Student: The target is an immunoglobulin-like domain-containing protein from Brochothrix thermosphacta: MSTKRPEPPTIKPNPFYENKTGINGKYTGEINHAIAFLNNSAKAKGGTFSNGNFFYYIGSGVTINDKLEIQGYDINSQPVTEKINIEILKATTEEE

The starting antibody Fv, numbered sequentially along each chain, is: VH: EVQLVESGGGVVQPGGSLRLSCAASGFTSDLGRMSWIRQAPGKGLEWVSGIRRRGNKTYYRDSVKGRFTISRDNSRKTLYLQMNSLRAEDTAVYYCAREDEKYYDSFGLAYWGQGTTVTVSS VL: DIVMTQTPLSLPVTPGEPASISCRSNQDLDDPIYPMSLEWYLQKPGQSPRLLIYKIFLRASGVPDRFSGSGAGTDFTLRISRVEAEDVGVYYCMQSLKRPYTFGQGTKVDIK

Co-folded model of the target and the binder:
Amino acid sequence: MSTKRPEPPTIKPNPFYENKTGINGKYTGEINHAIAFLNNSAKAKGGTFSNGNFFYYIGSGVTINDKLEIQGYDINSQPVTEKINIEILKATTEEE
Amino acid sequence: EVQLVESGGGVVQPGGSLRLSCAASGFTSDLGRMSWIRQAPGKGLEWVSGIRRRGNKTYYRDSVKGRFTISRDNSRKTLYLQMNSLRAEDTAVYYCAREDEKYYDSFGLAYWGQGTTVTVSS
Amino acid sequence: DIVMTQTPLSLPVTPGEPASISCRSNQDLDDPIYPMSLEWYLQKPGQSPRLLIYKIFLRASGVPDRFSGSGAGTDFTLRISRVEAEDVGVYYCMQSLKRPYTFGQGTKVDIK
């Protein structure tokens, strides 16, 4: 059985480096905003989605020992993606 | 109010030297990464050199490498550009600029000084 | 070095109308560690450059919402939804992915 409706939205975050303050990545479909979850605790509604790229400001303090996820929402605040786990990597060696 | 102020520009003959300074004030955190950008008369912007927060790594465009030296004095919140073996093509307004703090994950040049003019002519 | 190419180089505009500036890189700017390393600057006559847009589409502090950025990969656009007289000047894109950072040639925006 085949449908002709658009594919569900996707959100594909890059790995998160522990000294960064933003989650970056790619997305498809219509996503209005996102919520990140830090150790199962929902963070603020946010995120800017434009032309297949997104950025979500999470702030400082995320470490390699944390659990980090993100989920995309439509304009009616209904989730339109799964919660996606974000791999946290050691801080970069550059002080930048 | 946050401010970057360049100084040390002037008129010099080819082969001469100048030292530019950029004084920073009003910033509540360390200055992070900084850069020099130049603009020849009637031309576009050209990134010249950059330096990490601690001064332990420096970067140059190829045309100035070996002639220009970027440095910083963090206790005085001052950035420097030592320019040796100057050539006519180095004639430009020189701007210092500060990248965003690393906590915003951006390398955009968020703060600029007013510029100082370097003229290399015979 | 990454080469940034802007079009058009000269853009006469009518106040109240939209305007767009294109910026193209000769290398893909996608990067898993530092994605979206593209900025836009405005240099008004007699002034230092001012950051307008960073991370392709984020507005810097104090930049009016009539300015927007978009793009991916090698193709990027700055759009002004309704041009105002104060928007005259030279617009530059810059890539900040790899040193040396490099600017486009600039687009001079002027009132017709």

Tutor: All structures and binding changes here are computed predictions, not measurements.

Student: If the starting design acquires heavy-chain R52I, which way does predicted binding move?

Tutor: Upward. In CDR-H2, isoleucine gives up arginine's salt bridge to target E96 but still rests against E94 and E95. A compact side chain may fit better here. This candidate becomes the incumbent.

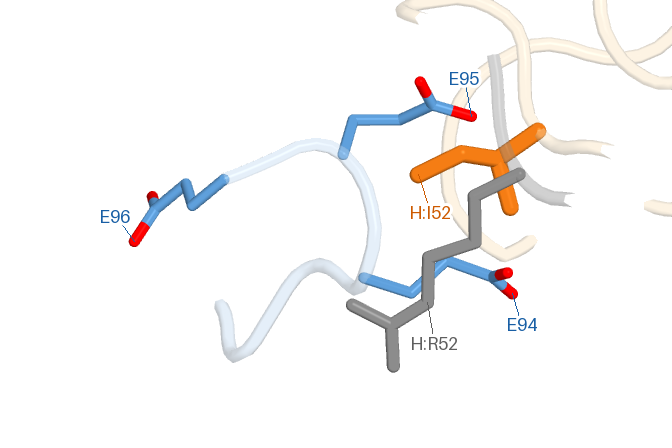
Heavy-chain R52I beside target E94, E95 and E96, with the old side chain gray, the new orange and target residues blue. Dashes in these pictures mark polar contacts in a single prediction; the text counts only contacts that most of the models share.

Student: Is light-chain M36N predicted to improve on the incumbent?

Tutor: No, it is a step backward. This CDR-L1 methionine lies against target N24 and F55, whereas the shorter, polar asparagine only grazes N53, probably leaving that aromatic ring less covered.

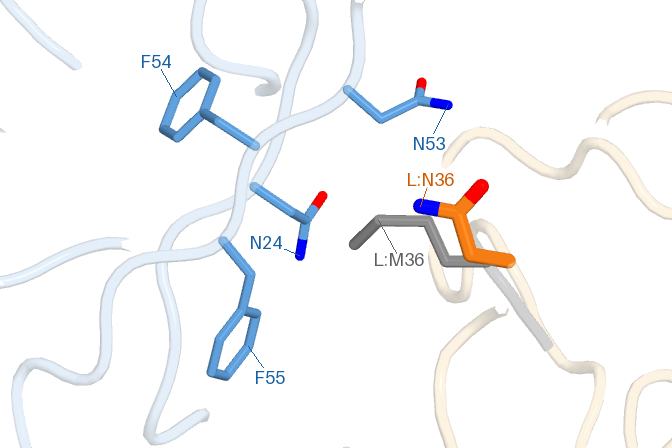
Light-chain M36N with target N24, N53 and F55.

Student: Claim: light-chain D30F with P32R is a better predicted binder. Agree or disagree?

Tutor: Disagree; it is far worse. In CDR-L1, D30 forms a salt bridge with target K26, and P32 brushes N14 and Y17. The candidate has no reliable pose, so I cannot describe new contacts or blame either substitution.

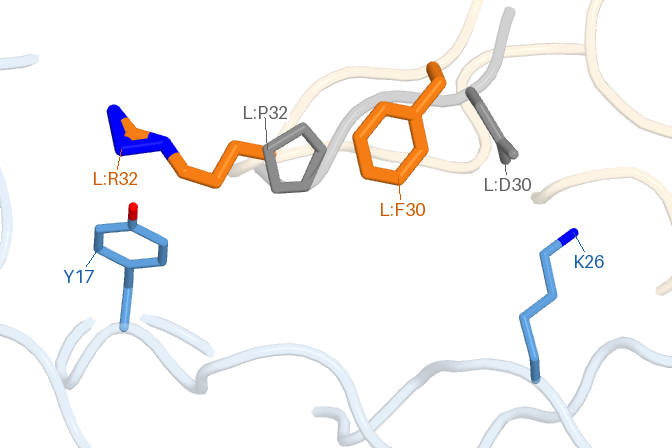
Light-chain D30F and P32R with target Y17 and K26.

Student: Would heavy-chain Y104H with light-chain F57L strengthen the modelled grip?

Tutor: No, it weakens it. Histidine in CDR-H3 trades target T93 for T21 and Y57. Leucine in CDR-L2 keeps T48, S50 and N53 but loses F54. Either substitution could be responsible.

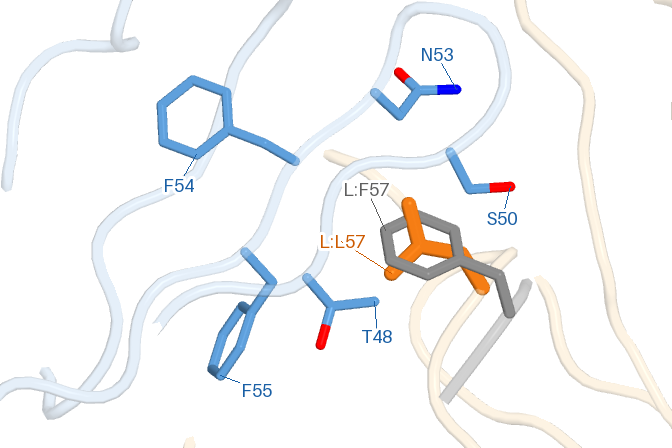
Light-chain F57L with target T48, S50, N53 and F54.

Student: Say we introduce heavy-chain E101L and light-chain Y34N. Predicted gain, loss or no real change?

Tutor: A large gain. In CDR-L1, asparagine hydrogen-bonds to target K20, where tyrosine only skimmed E94. In CDR-H3, leucine just reaches E96, where glutamate had no stable contact, and heavy-chain R53 gains a salt bridge to E96. Removing a negative charge near the target's acidic tail may help, but the credit cannot be divided. Both substitutions carry forward.

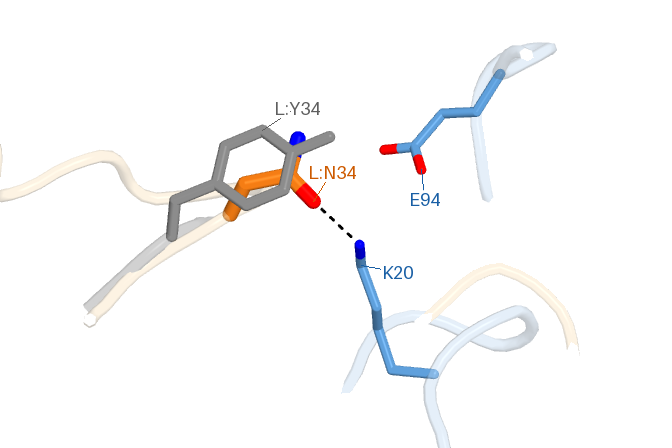
Light-chain Y34N with target K20 and E94.

Student: Up, down or flat: predicted binding after light-chain P32D?

Tutor: Flat. Aspartate sits more closely against target Y17 than proline does, but heavy-chain R53 loses a backbone hydrogen bond to E96. These changes may cancel, and the incumbent stays.

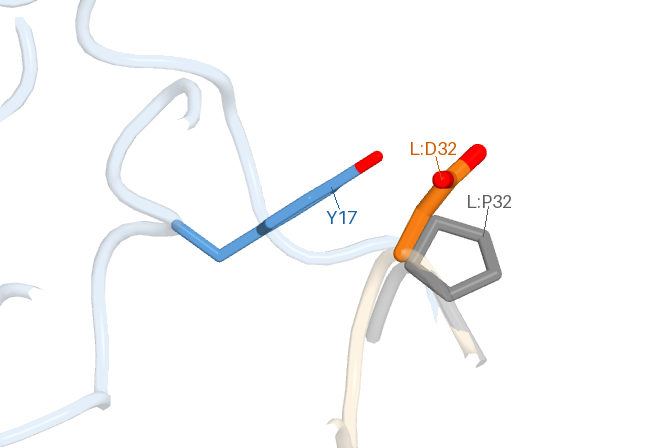
Light-chain P32D with target Y17.

Student: If the incumbent acquires heavy-chain D105Y, where does predicted binding go?

Tutor: Sharply downward. This CDR-H3 aspartate nestles against target K20 and hydrogen-bonds to T21, including its backbone. Tyrosine yields no dependable pose; presumably a bulky ring cannot replace a small acceptor in this polar site.

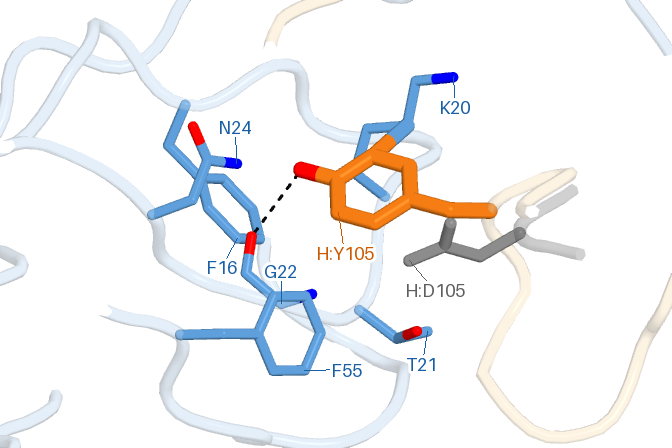
Heavy-chain D105Y with target K20, T21 and G22.

Student: Is heavy-chain R33Y a predicted improvement?

Tutor: Yes. The CDR-H1 arginine hydrogen-bonds to the backbone of target E95 and contacts E96, while tyrosine only brushes E94 and E95. However, heavy-chain I52 and K57 gain contact with E94, K57 also bonding to its backbone, so the benefit may be indirect. This is the new incumbent.

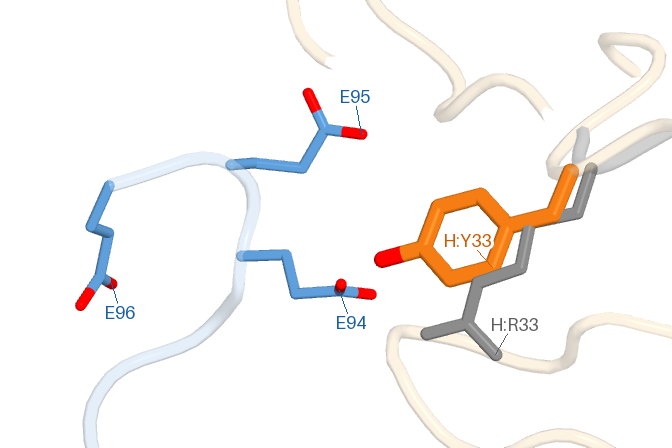
Heavy-chain R33Y with target E94, E95 and E96.

Student: Claim: heavy-chain Y33S with K102E binds better in the prediction. Agree?

Tutor: Disagree; it is far worse. Serine loses tyrosine's light touch on the tail. In CDR-H3, lysine leans on target Y57, while glutamate adds hydrogen bonds to Y57 and S60. Elsewhere, heavy-chain I52 and Y59 let go of E94, which may outweigh those new bonds.

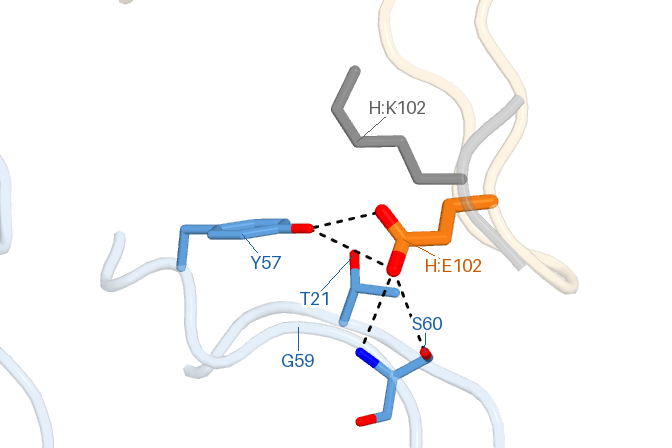
Heavy-chain K102E with target T21, Y57 and S60.

Student: Would restoring arginine with heavy-chain I52R strengthen the predicted grip?

Tutor: No, it weakens it greatly. Arginine keeps the contacts with target E94 and E95 and adds a hydrogen bond to E94's backbone, but heavy-chain K57 and Y59 lose their bonds to E94. The longer side chain seems to disturb its neighbours.

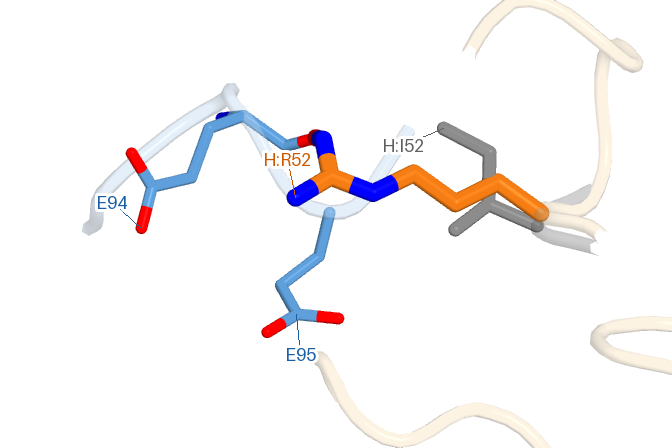
Heavy-chain I52R with target E94 and E95, the old binder laid onto the new pose.

Student: Say we make heavy-chain R54L and Y59L. Gain, loss or no change in the prediction?

Tutor: A large loss. In CDR-H2, position 54 exchanges its backbone hydrogen bond to target E95 for simple packing. Leucine at 59 cannot replace tyrosine's hydrogen bond to E94, and heavy-chain K57 releases E94 too. Together, the leucines probably suit this charged tail poorly.

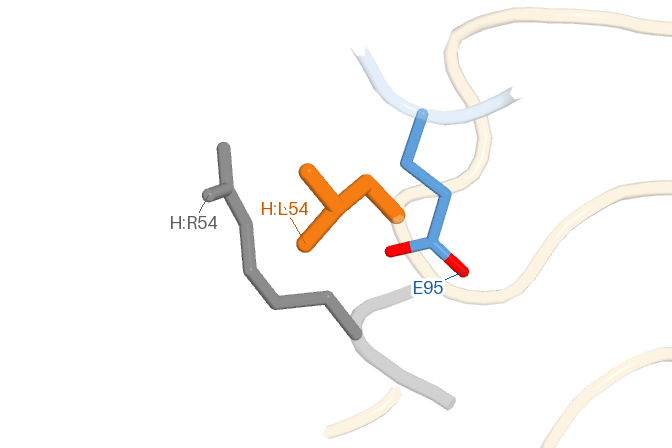
Heavy-chain R54L with target E95.

Student: Up, down or flat: modelled binding after heavy-chain Y59K?

Tutor: Far down. Lysine loses the hydrogen bond to target E94 and scarcely reaches E96, while heavy-chain K57 again leaves E94. A well-placed hydroxyl apparently matters more here than complementary charge.

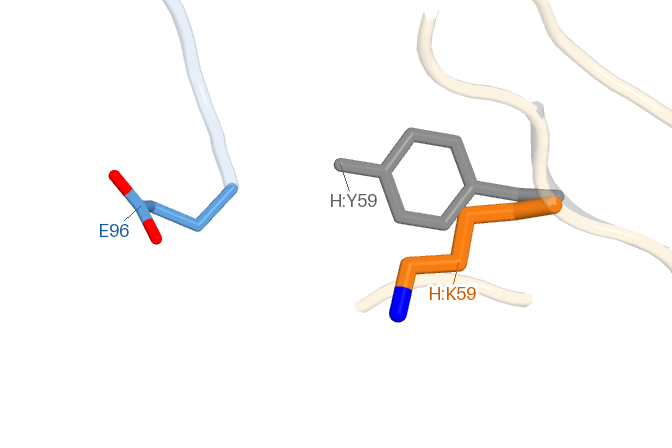
Heavy-chain Y59K with target E96, the old binder laid onto the new pose.

Student: With heavy-chain Y33G, which direction does predicted binding take?

Tutor: Steeply downward. Glycine loses the faint contacts with target E94 and E95, which hardly explains so large a drop. Heavy-chain K102 and Y103 also lose target Y57 and S60, respectively, so the ring may help support CDR-H3.

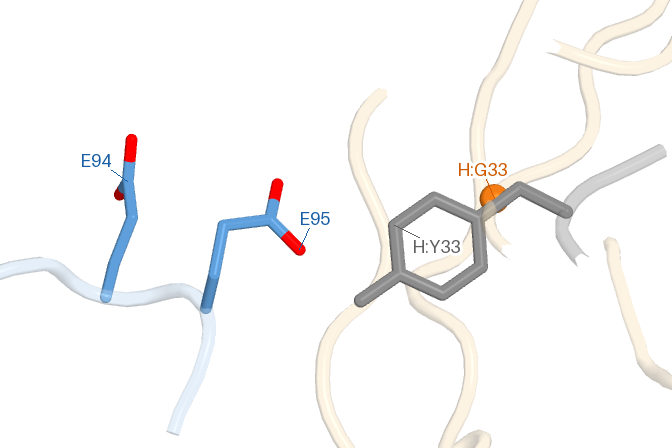
Heavy-chain Y33G with target E94 and E95.

Student: Is light-chain F57L alone expected to beat the incumbent?

Tutor: No, it is a big step backward. Leucine retains target T48, S50 and N53 but loses F54 and F55. Phenylalanine's broad ring probably spans these strands in a way leucine cannot.

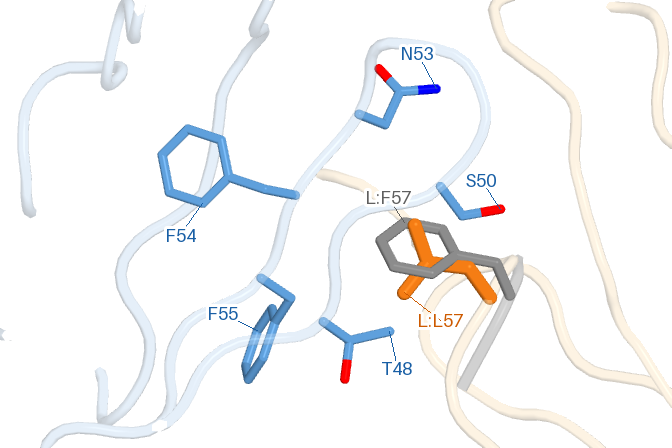
Light-chain F57L with target T48, S50, N53, F54 and F55.

Student: Claim: light-chain F57L with L58F improves predicted binding. Agree?

Tutor: Disagree; it is far worse. The pose shifts, leaving light-chain L57 with only target T48. The new phenylalanine keeps target F55 and trades T48 for Y57. Moving the ring one position along does not appear to replace it.

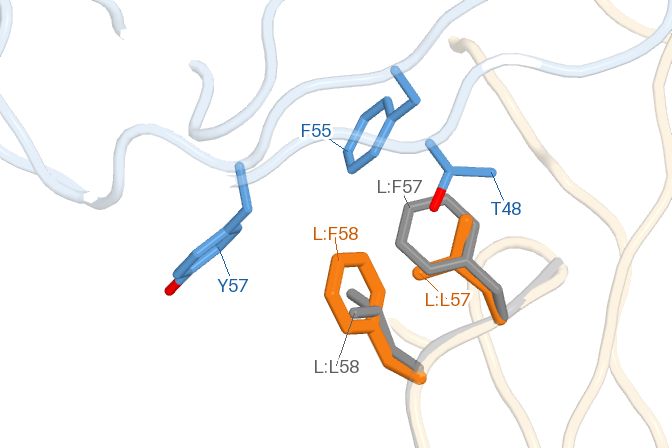
Light-chain F57L and L58F with target T48, F55 and Y57, the old binder laid onto the new pose.

Student: Would heavy-chain R54H with Y104T tighten the modelled grip?

Tutor: No, it loosens it. Histidine loses position 54's backbone bond to target E95. Threonine keeps T93 and hydrogen-bonds to N19's backbone, but lacks tyrosine's contact with E95. Both retreat from that glutamate, a plausible cause.

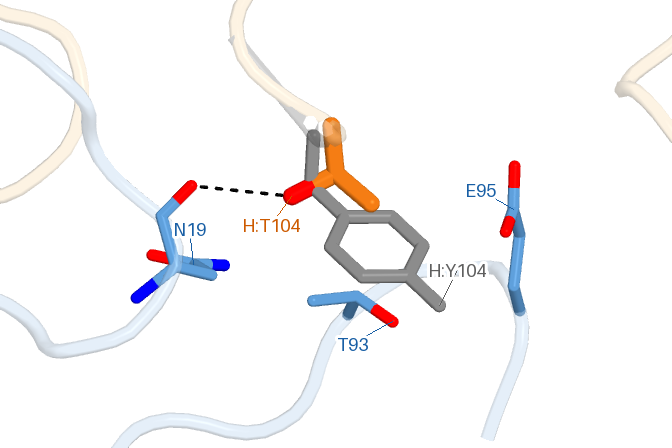
Heavy-chain Y104T with target N19, T93 and E95.

Student: Say we put light-chain M36N into the present incumbent. Predicted gain, loss or neither?

Tutor: A large loss. Again, contacts with target N24 and F55 give way to a glancing one with N53. Heavy-chain K102 and F107 also lose target Y57, suggesting that methionine helps seat both chains.

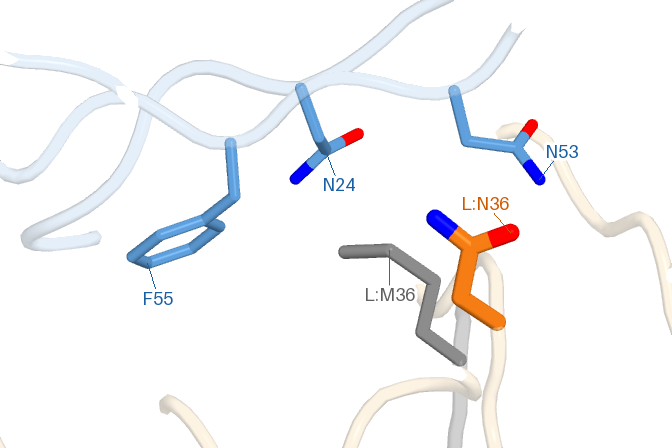
Light-chain M36N with target N24, N53 and F55.

Student: Up, down or flat: predicted binding after heavy-chain I52Y with light-chain P32V?

Tutor: Far down. Tyrosine still contacts target E94 and E95, while valine trades a faint touch on Y17 for equally faint ones on N14, P15 and N24. Heavy-chain Y59 and light-chain R99 lose their bonds to E94. Crowding at 52 is plausible, but neither substitution is isolated.

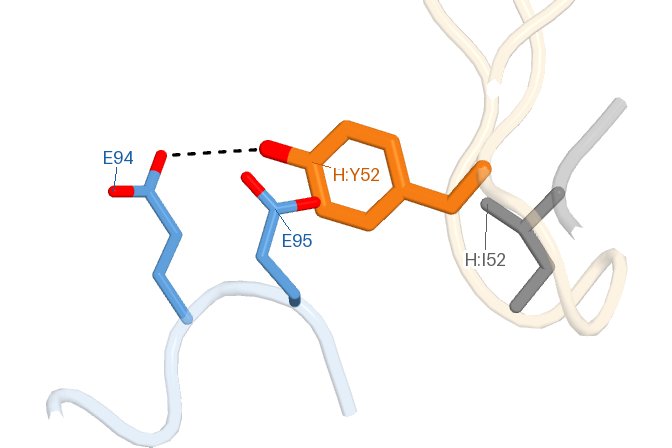
Heavy-chain I52Y with target E94 and E95.

Student: Which design is best overall?

Tutor: The candidate carrying heavy-chain R33Y, R52I and E101L with light-chain Y34N. It is predicted to bind far better than the start, with a confidently modelled interface: VH: EVQLVESGGGVVQPGGSLRLSCAASGFTSDLGYMSWIRQAPGKGLEWVSGIIRRGNKTYYRDSVKGRFTISRDNSRKTLYLQMNSLRAEDTAVYYCAREDLKYYDSFGLAYWGQGTTVTVSS VL: DIVMTQTPLSLPVTPGEPASISCRSNQDLDDPINPMSLEWYLQKPGQSPRLLIYKIFLRASGVPDRFSGSGAGTDFTLRISRVEAEDVGVYYCMQSLKRPYTFGQGTKVDIK

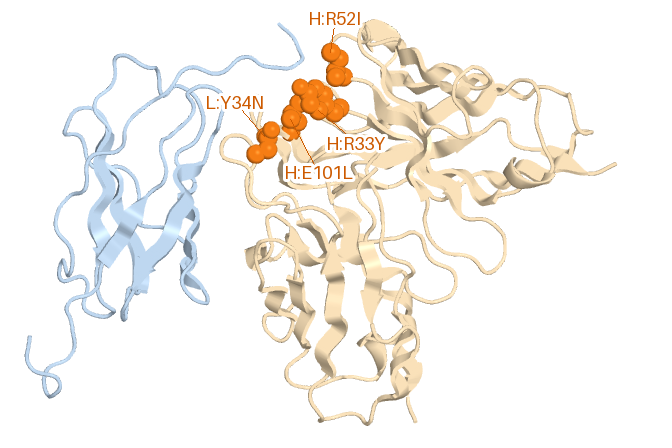
The final complex, with the target pale blue, the binder pale orange and side chains differing from the start as orange spheres.

Student: What does this target want from a binder?

Tutor: On the strands around target F54 and F55, the predictions favor broad hydrophobic cover: an aromatic ring at light-chain 57 and methionine at light-chain 36. At target K20 and T21, they favor small hydrogen-bonding side chains, namely heavy-chain D105 and, less certainly, light-chain N34.

At the acidic tail, they favor holding target E94 with heavy-chain K57 and Y59 and light-chain R99, alongside compact isoleucine at heavy-chain 52 and tyrosine at heavy-chain 33. They argue against shrinking heavy-chain 33 or light-chain 36 and 57, enlarging heavy-chain 52 or 105, and adding positive charge simply because the tail is negative.